# Side-chain variants of a minibinder against a RapZ C-terminal domain

The site on this bacterial RapZ C-terminal domain-containing protein posed a mixed chemical problem: a binder had to cover aromatic and aliphatic side chains spread over helix and strand while accommodating the aspartates beside them. Variants of a helical, 74-residue minibinder were compared at this site. All structures and binding outcomes were computed, not measured.

Target sequence: MQKLTLISFGFKYGIPNANYYFDVSFAKNPARESRWSLFDQPDNAMMDYVLSQPKVEDFINALLPMLDVIITLDDDARIALGCNAGRHRSAIIVEHVASKIRAKGIDVEVIHREWKK

Starting binder sequence: SIYYAFYRLLQVILRVLRRNRNRISERKKRRAREALRRVGRFIGRLTRDDPELQRALKRVIEAIIRELARPNNE

Backbone model:
Amino acid sequence: MQKLTLISFGFKYGIPNANYYFDVSFAKNPARESRWSLFDQPDNAMMDYVLSQPKVEDFINALLPMLDVIITLDDDARIALGCNAGRHRSAIIVEHVASKIRAKGIDVEVIHREWKK
Amino acid sequence: SIYYAFYRLLQVILRVLRRNRNRISERKKRRAREALRRVGRFIGRLTRDDPELQRALKRVIEAIIRELARPNNE
């Protein structure tokens, strides 16, 4: 049975145990915008802010077919996406990627390591 | 650049595949080849500004595709 786990994390809090790691700190940080703070949970506006960035779109478009390769070759893949604090950029990208993979009928576990819950 | 993580990952995949390719079903190998061709197209376009990295990525992808194209020894 193939299983995929996507993990969001903050580099400042250490690297989690995973098979594959990606640094998404290249994305502009929504916490630098006056309308959001570090502790706000992502809303639709924050998700759009991150996901509409051309570099983020390019990254996701490269990542998705790469995940198809990983899933095919690894029955229990754990893939971690990190940014500095791990609260917004990595979490938003993981949720979006998980949504795309689930739409293909693939079961995905999502772990947002830096969220309180 | 941000795409070096893909290069390192593909190198690991190639090394593991060379060691274990007979353990992977022919169906899985065909699916992986199809996915790798898609990876090659996307990454190739996105690395246009770094031709050395682009060539390295394409070489590793092609090597993996070649390994996956070899029939299992059964």

Each design was made from the baseline, meaning the best design up to that point, and compared with it. All mutations were in the binder.

## Design 1: Arg38Ile

Arg38, in binder helix 2, grazed target Pro65 and Asp68. For the Arg38Ile variant, predicted binding was about the same, and the starting design remained the baseline. Isoleucine rested against target Pro65, apparently exchanging one marginal contact for another.

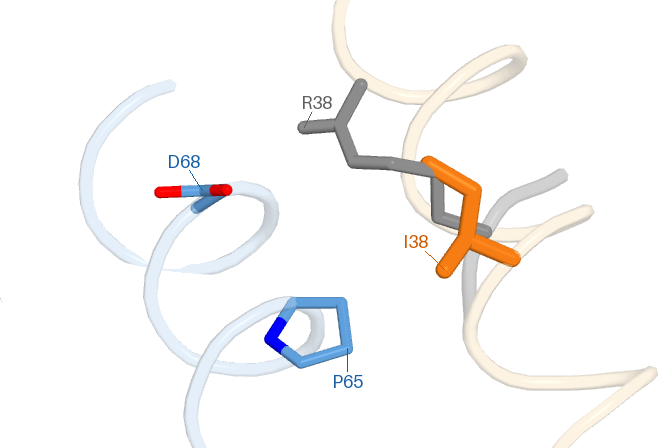
Arg38Ile beside target Pro65 and Asp68, with the old side chain gray, the new one orange and target residues blue. Here and below, any dashes link polar atoms that lie close in one sampled model; only those that persist from model to model count as bonds in the text.

## Design 2: Phe6Leu, Arg38Trp, Val39Ile and Leu68Ile

Phe6, in binder helix 1, sat among target Phe22, Phe59, Ala62, Leu63 and Met66. In helix 2, Arg38 skimmed target Pro65 and Asp68, and Val39 met target Pro65 and Met66. Leu68, in helix 3, brushed target Leu73.

Benchmarked against the baseline, the combined variant ranked lower for predicted binding and was dropped. Its placement on the target was uncertain. A smaller side chain at position 6 may have fitted less well, but no mutation could be blamed individually.

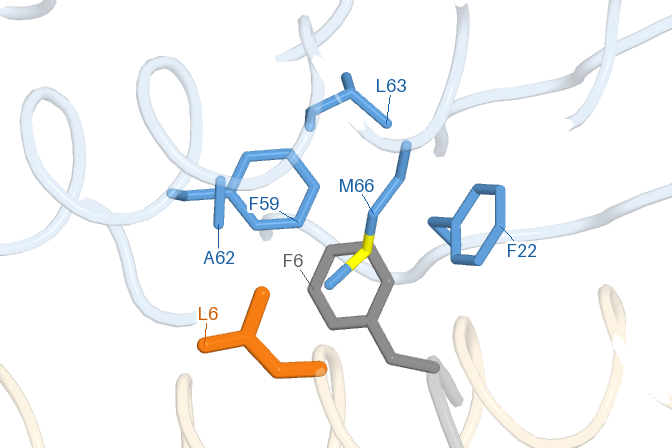
Phe6Leu with target Phe22, Phe59, Ala62, Leu63 and Met66.

## Design 3: Lys28Leu

Lys28, in binder helix 2, formed a salt bridge with target Asp75. Lys28Leu weakened predicted binding, so lysine stayed. No reliable bound arrangement emerged, although a nonpolar side chain plausibly suited this polar edge less well.

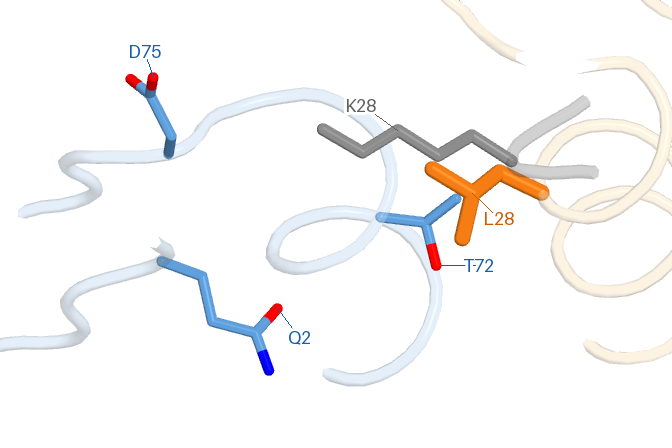
Lys28Leu with target Gln2, Thr72 and Asp75.

## Design 4: Leu46Ala

Leu46, in binder helix 2, lay against target Asp58. With Leu46Ala, the binder was predicted to end up binding about as well as before, and the baseline stood. Alanine made no persistent contact, suggesting that leucine had gained little from touching a charged residue.

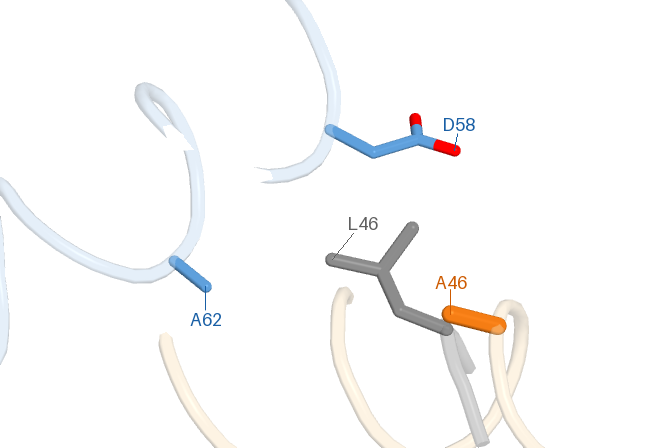
Leu46Ala with target Asp58 and Ala62.

## Design 5: Phe6Met

This mutation replaced only the binder ring lodged among target Phe22, Phe59, Ala62, Leu63 and Met66. Relative to the baseline, Phe6Met probably bound worse, according to the prediction, and was set aside. The complex could not be modelled with confidence. In this background, flexible methionine may have substituted poorly for a rigid ring among aromatic neighbours.

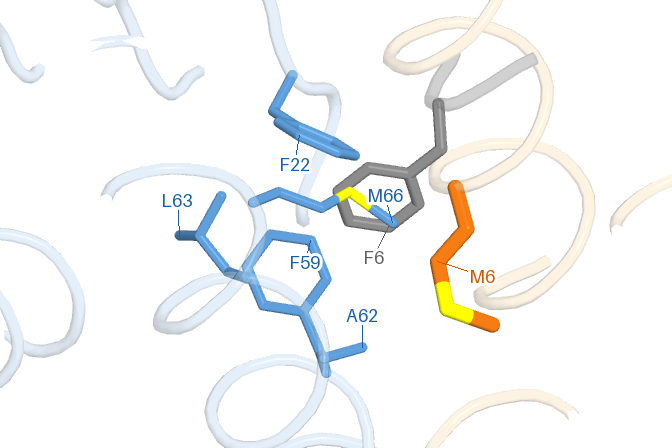
Phe6Met with target Phe22, Phe59, Ala62, Leu63 and Met66.

## Design 6: Leu36Phe

Leu36, in binder helix 2, contacted target Val69. For the Leu36Phe variant, the interface was predicted to hold about equally well, and leucine was kept.

The ring reached target Met66 as well as Val69. Binder Ile13 gained contacts with target Met66 and Ile70, and binder Val16 with target Leu73, while binder Val39 lost target Met66. Packing seemed to be redistributed without net benefit.

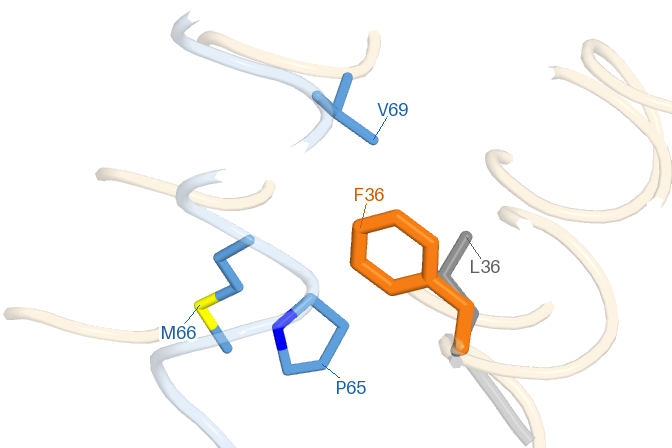
Leu36Phe with target Pro65, Met66 and Val69, the old binder superimposed on the new pose.

## Design 7: Val16Phe

Val16, in binder helix 1, had no lasting contact with the target. Benchmarked against the baseline, the Val16Phe variant ranked higher for predicted binding and became the new baseline.

Phenylalanine reached target Asp74, while binder Val12 and Ile13 gained contacts with target Tyr20 and Ile70, respectively. The larger side chain probably spanned a gap that valine could not, helping to seat this stretch of helix.

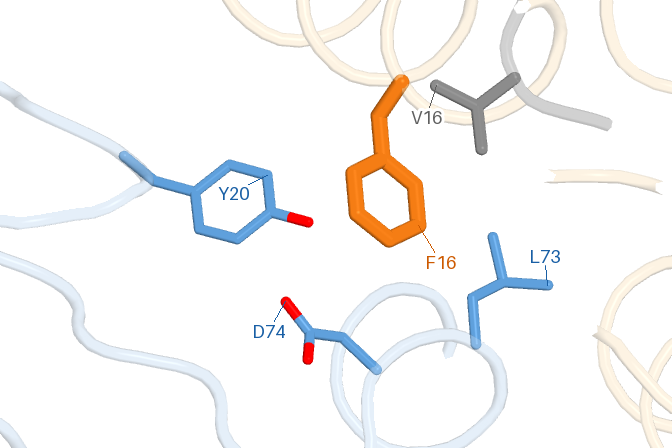
Val16Phe with target Tyr20, Leu73 and Asp74.

## Design 8: Leu36Val

Here binder Leu36, which leaned on target Val69, was shortened. Leu36Val had essentially no effect on predicted binding and was not adopted. Valine kept the contact, and binder Ile13 also reached target Val69. Position 36 thus appeared to accept nonpolar side chains of several sizes.

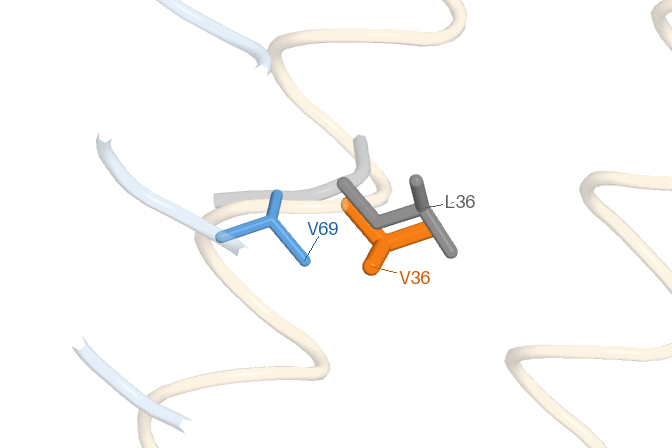
Leu36Val with target Val69.

## Design 9: Ile24Arg

Ile24, in a binder loop, rested on target Leu73. As for Ile24Arg, the binder ended up with poorer predicted binding, and isoleucine was retained. The variant's contacts could not be assigned reliably. A charged group was presumably a poor partner for the target's leucine, though altered loop geometry was also possible.

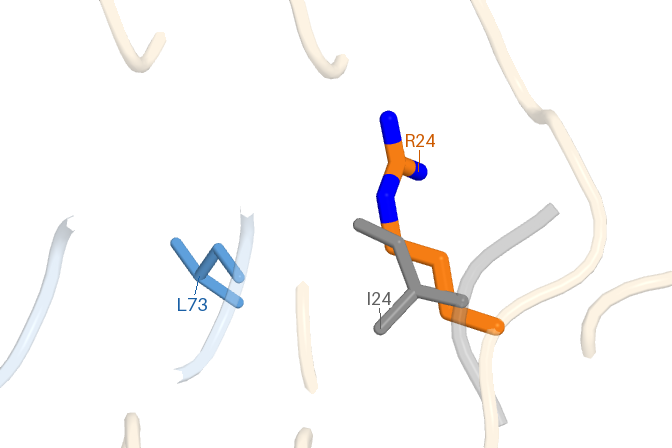
Ile24Arg with target Leu73, the variant superimposed on the earlier design's pose.

## Design 10: Leu9Asn

Leu9, in binder helix 1, made nonpolar contacts with target Tyr20, Phe22, Met66 and Ile70. Relative to the baseline, Leu9Asn was predicted to bind far better, and it was carried forward alongside Phe16.

Asparagine stayed against target Tyr20 and Phe22 and formed a hydrogen bond to the backbone of target Tyr21. Binder Ile13 gained target Tyr20 and Val69, while binder Lys28 traded its salt bridge for contact with target Thr72, so that bridge was dispensable here. The likely source of the gain was the amide, which could satisfy a backbone polar group on the target strand that leucine could only cover.

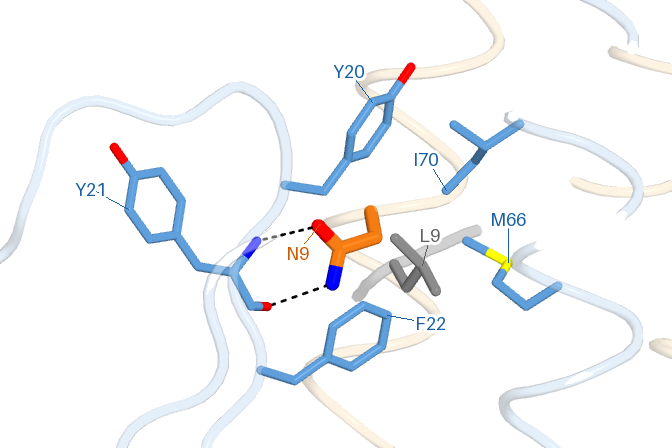
Leu9Asn with target Tyr20, Tyr21, Phe22, Met66 and Ile70.

## Design 11: Asn9Ile

Binder Asn9 touched target Tyr20 and Phe22 and bonded to the Tyr21 backbone. For the Asn9Ile variant, the predicted interface was far weaker, so asparagine stayed.

Isoleucine contacted target Tyr20, Phe22 and Met66 but could not make the hydrogen bond, and binder Ile13 lost target Tyr20. Both aliphatic residues tried here fared much worse than asparagine, supporting the inference that the backbone bond mattered more than hydrophobic coverage.

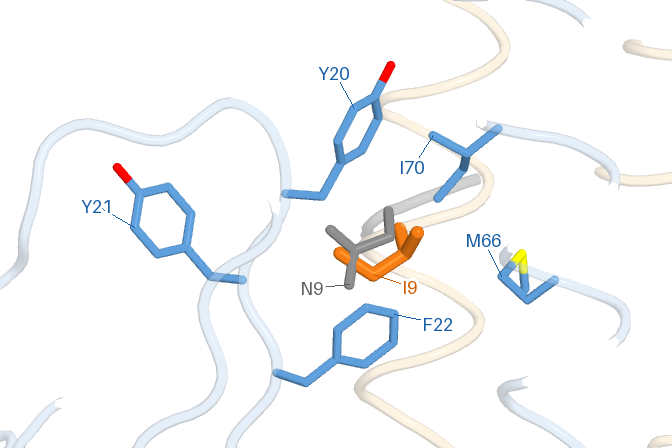
Asn9Ile with target Tyr20, Tyr21, Phe22, Met66 and Ile70.

## Design 12: Ala5Gln, Leu17Val, Asn22Arg and Phe42Val

In binder helix 1, Ala5 touched target Phe22, whereas Leu17 and Asn22 had no consistent target partner. Phe42, in helix 2, lay on target Asn61 and Ala62. Benchmarked against the baseline, this variant ranked higher for predicted binding, and all four mutations were carried forward.

Binder Gln5 contacted target Phe22 and Asp23 and hydrogen-bonded to the Asp23 backbone. Binder Val17 grazed target Leu73, binder Arg22 stayed clear, and binder Val42 kept only target Ala62. Binder Asn9 also gained target Met66. Broader contact along the strand may have helped, but the individual contributions were not separated.

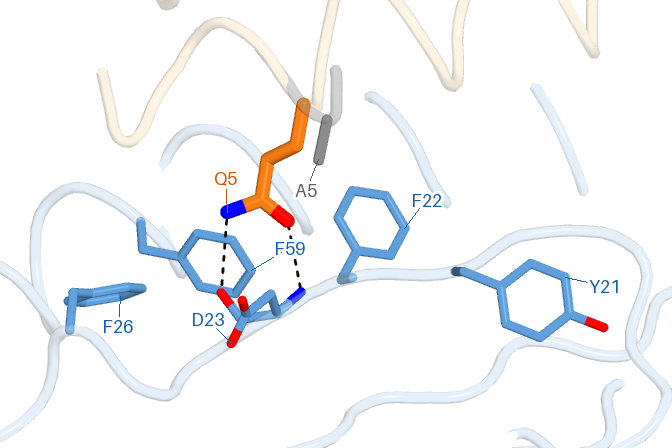
Ala5Gln with target Tyr21, Phe22, Asp23, Phe26 and Phe59.

## Design 13: Leu68Met

Leu68, in binder helix 3, made only glancing contact with target Leu73. Leu68Met had no appreciable effect on predicted binding and was not kept. Methionine touched that residue just as lightly, consistent with a peripheral position.

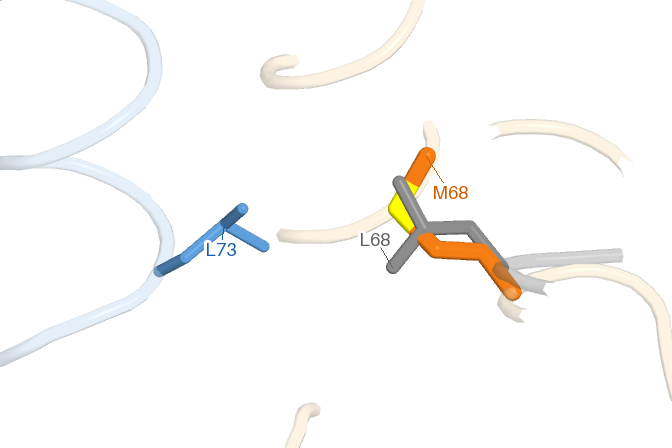
Leu68Met with target Leu73.

## Design 14: Phe16Leu

Binder Phe16 now lay across target Leu73 and Asp74. With Phe16Leu, the binder was expected to bind about as well as before, and phenylalanine remained.

Leucine preserved both contacts, although binder Asn9 lost target Met66 and binder Ile13 lost target Tyr20. Reach beyond that of valine, more than aromaticity, seemed to count at position 16.

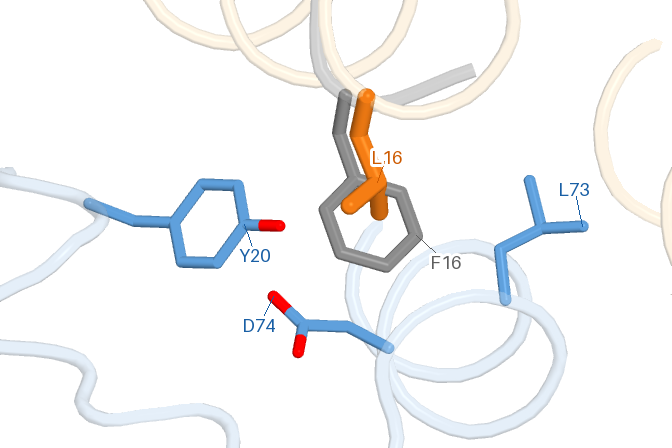
Phe16Leu with target Tyr20, Leu73 and Asp74.

## Design 15: Ser1Asn

Ser1, at the binder's amino terminus, had no stable target contact. Relative to the baseline, Ser1Asn was predicted to bind much the same and was not adopted. Asparagine likewise found no partner, and the loss of contact between binder Ile2 and target Lys55 carried no evident cost.

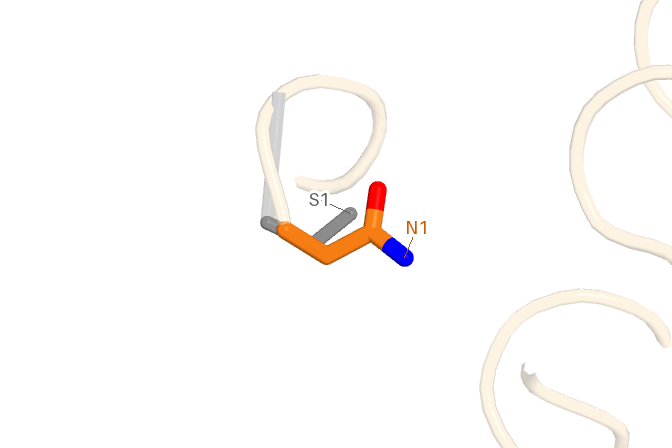
Ser1Asn, with no target residue near enough to be drawn.

## Design 16: Ile2Asn

Ile2, at the start of binder helix 1, met target Phe26 and Lys55. For the Ile2Asn variant, the computed interface held about as well, leaving the baseline unchanged. Asparagine retained only target Phe26, again suggesting that the lysine contact contributed little.

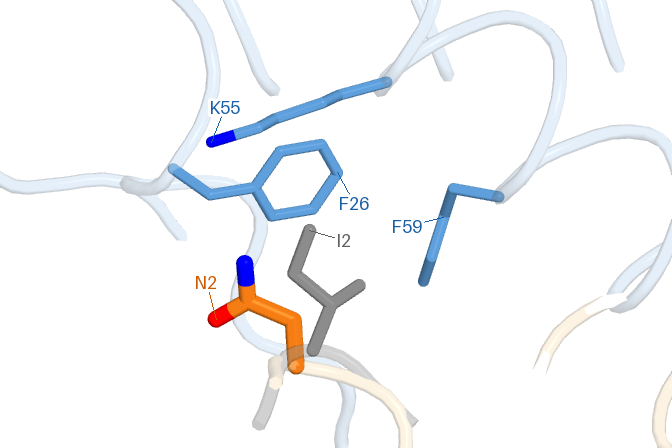
Ile2Asn with target Phe26, Lys55 and Phe59.

## Design 17: Gln5Arg

Binder Gln5 lay against target Phe22 and Asp23 and bonded to the latter's backbone. Benchmarked against the baseline, the Gln5Arg variant ranked about equally for predicted binding, and glutamine stayed.

Arginine kept only the contact with target Phe22. Binder Tyr3 gained target Phe59, and binder Asn9 lost target Met66. Either the hydrogen bond at position 5 was worth little or the new packing offset its loss, so the gain in design 12 could not be assigned to it.

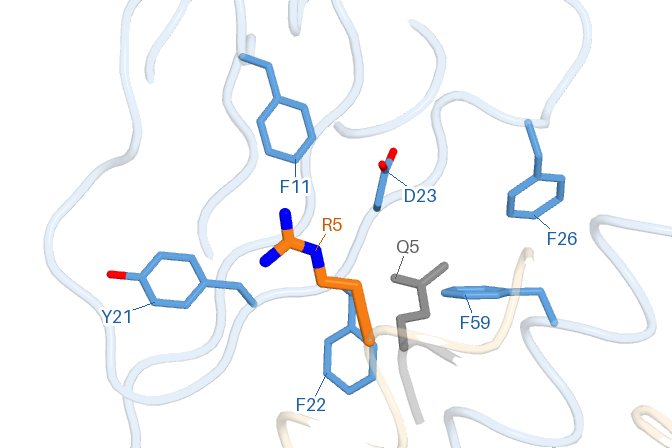
Gln5Arg with target Phe11, Tyr21, Phe22, Asp23, Phe26 and Phe59.

## Design 18: Phe6Asn, Val12Glu, Ile13Val and Phe16His

All four positions lay in binder helix 1. Phe6 contacted target Phe22, Phe59, Ala62, Leu63 and Met66; Val12 met target Tyr20; Ile13 spanned target Tyr20, Met66, Val69 and Ile70; and Phe16 covered target Leu73 and Asp74. Together, the mutations had little effect on predicted binding and were not carried forward.

Binder Asn6 retained only target Met66, Glu12 stayed on target Tyr20, and Val13 kept target Tyr20 and Ile70. His16 preserved both contacts and added a hydrogen bond to the backbone of target Leu73. Elsewhere, binder Tyr3 gained target Ala62 and binder Leu68 settled against target Leu73, while binder Ile2 lost target Lys55 and binder Asn9 lost target Met66. The new interactions may have compensated for lost packing, but the contacts did not establish why replacing Phe6 was tolerated here.

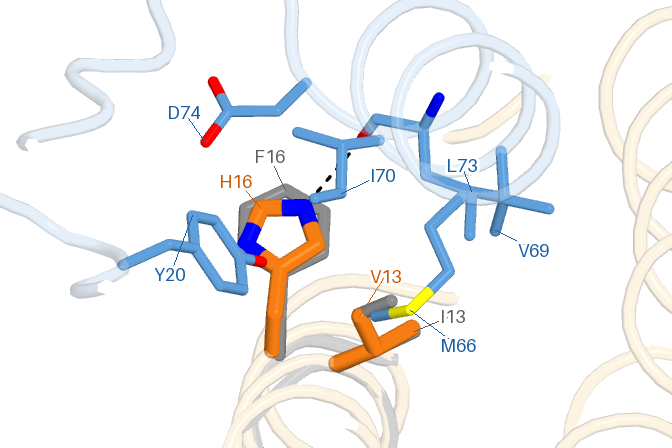
Ile13Val and Phe16His with target Tyr20, Met66, Val69, Ile70, Leu73 and Asp74.

## The best design and the target's preferences

Design 12 was the best overall, ranking far above the start for predicted binding. It carried Ala5Gln, Leu9Asn, Val16Phe, Leu17Val, Asn22Arg and Phe42Val, and its interface was modelled with confidence.

Final binder sequence: SIYYQFYRNLQVILRFVRRNRRRISERKKRRAREALRRVGRVIGRLTRDDPELQRALKRVIEAIIRELARPNNE

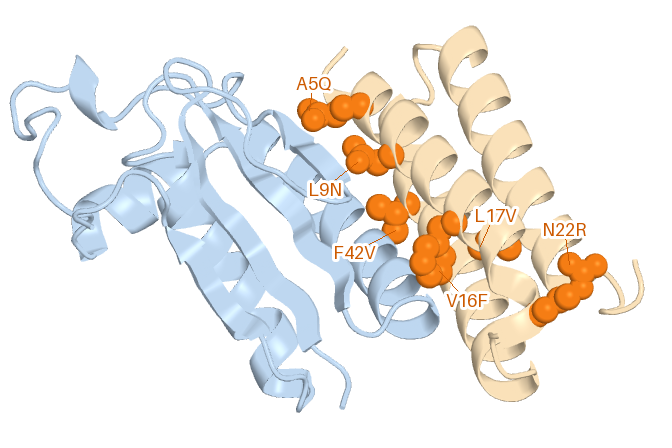
The final complex, with the target pale blue, the binder pale orange and side chains that differ from the start as orange spheres.

Above all, the predictions favored asparagine at binder position 9, bonded to the backbone of target Tyr21 amid nonpolar packing. That packing came from binder Phe6, Leu10, Val12 and Ile13 in helix 1, with Leu36 and Val39 of helix 2 lying along the target helix around Met66 and Val69. At binder position 16, they favored a side chain long enough to reach target Leu73 and Asp74, whether phenylalanine or leucine. They also preferred nonpolar isoleucine at binder position 24 and charged lysine at 28. Binder positions 1, 2, 5, 36, 38, 46 and 68 tolerated the single mutations tried.

The choices that the predictions disfavored were leucine or isoleucine at position 9, valine at 16, arginine at 24 and leucine at 28. Phenylalanine remained the safest option at position 6: methionine lowered predicted binding, and loss of the ring was tolerated only in a later baseline with accompanying mutations.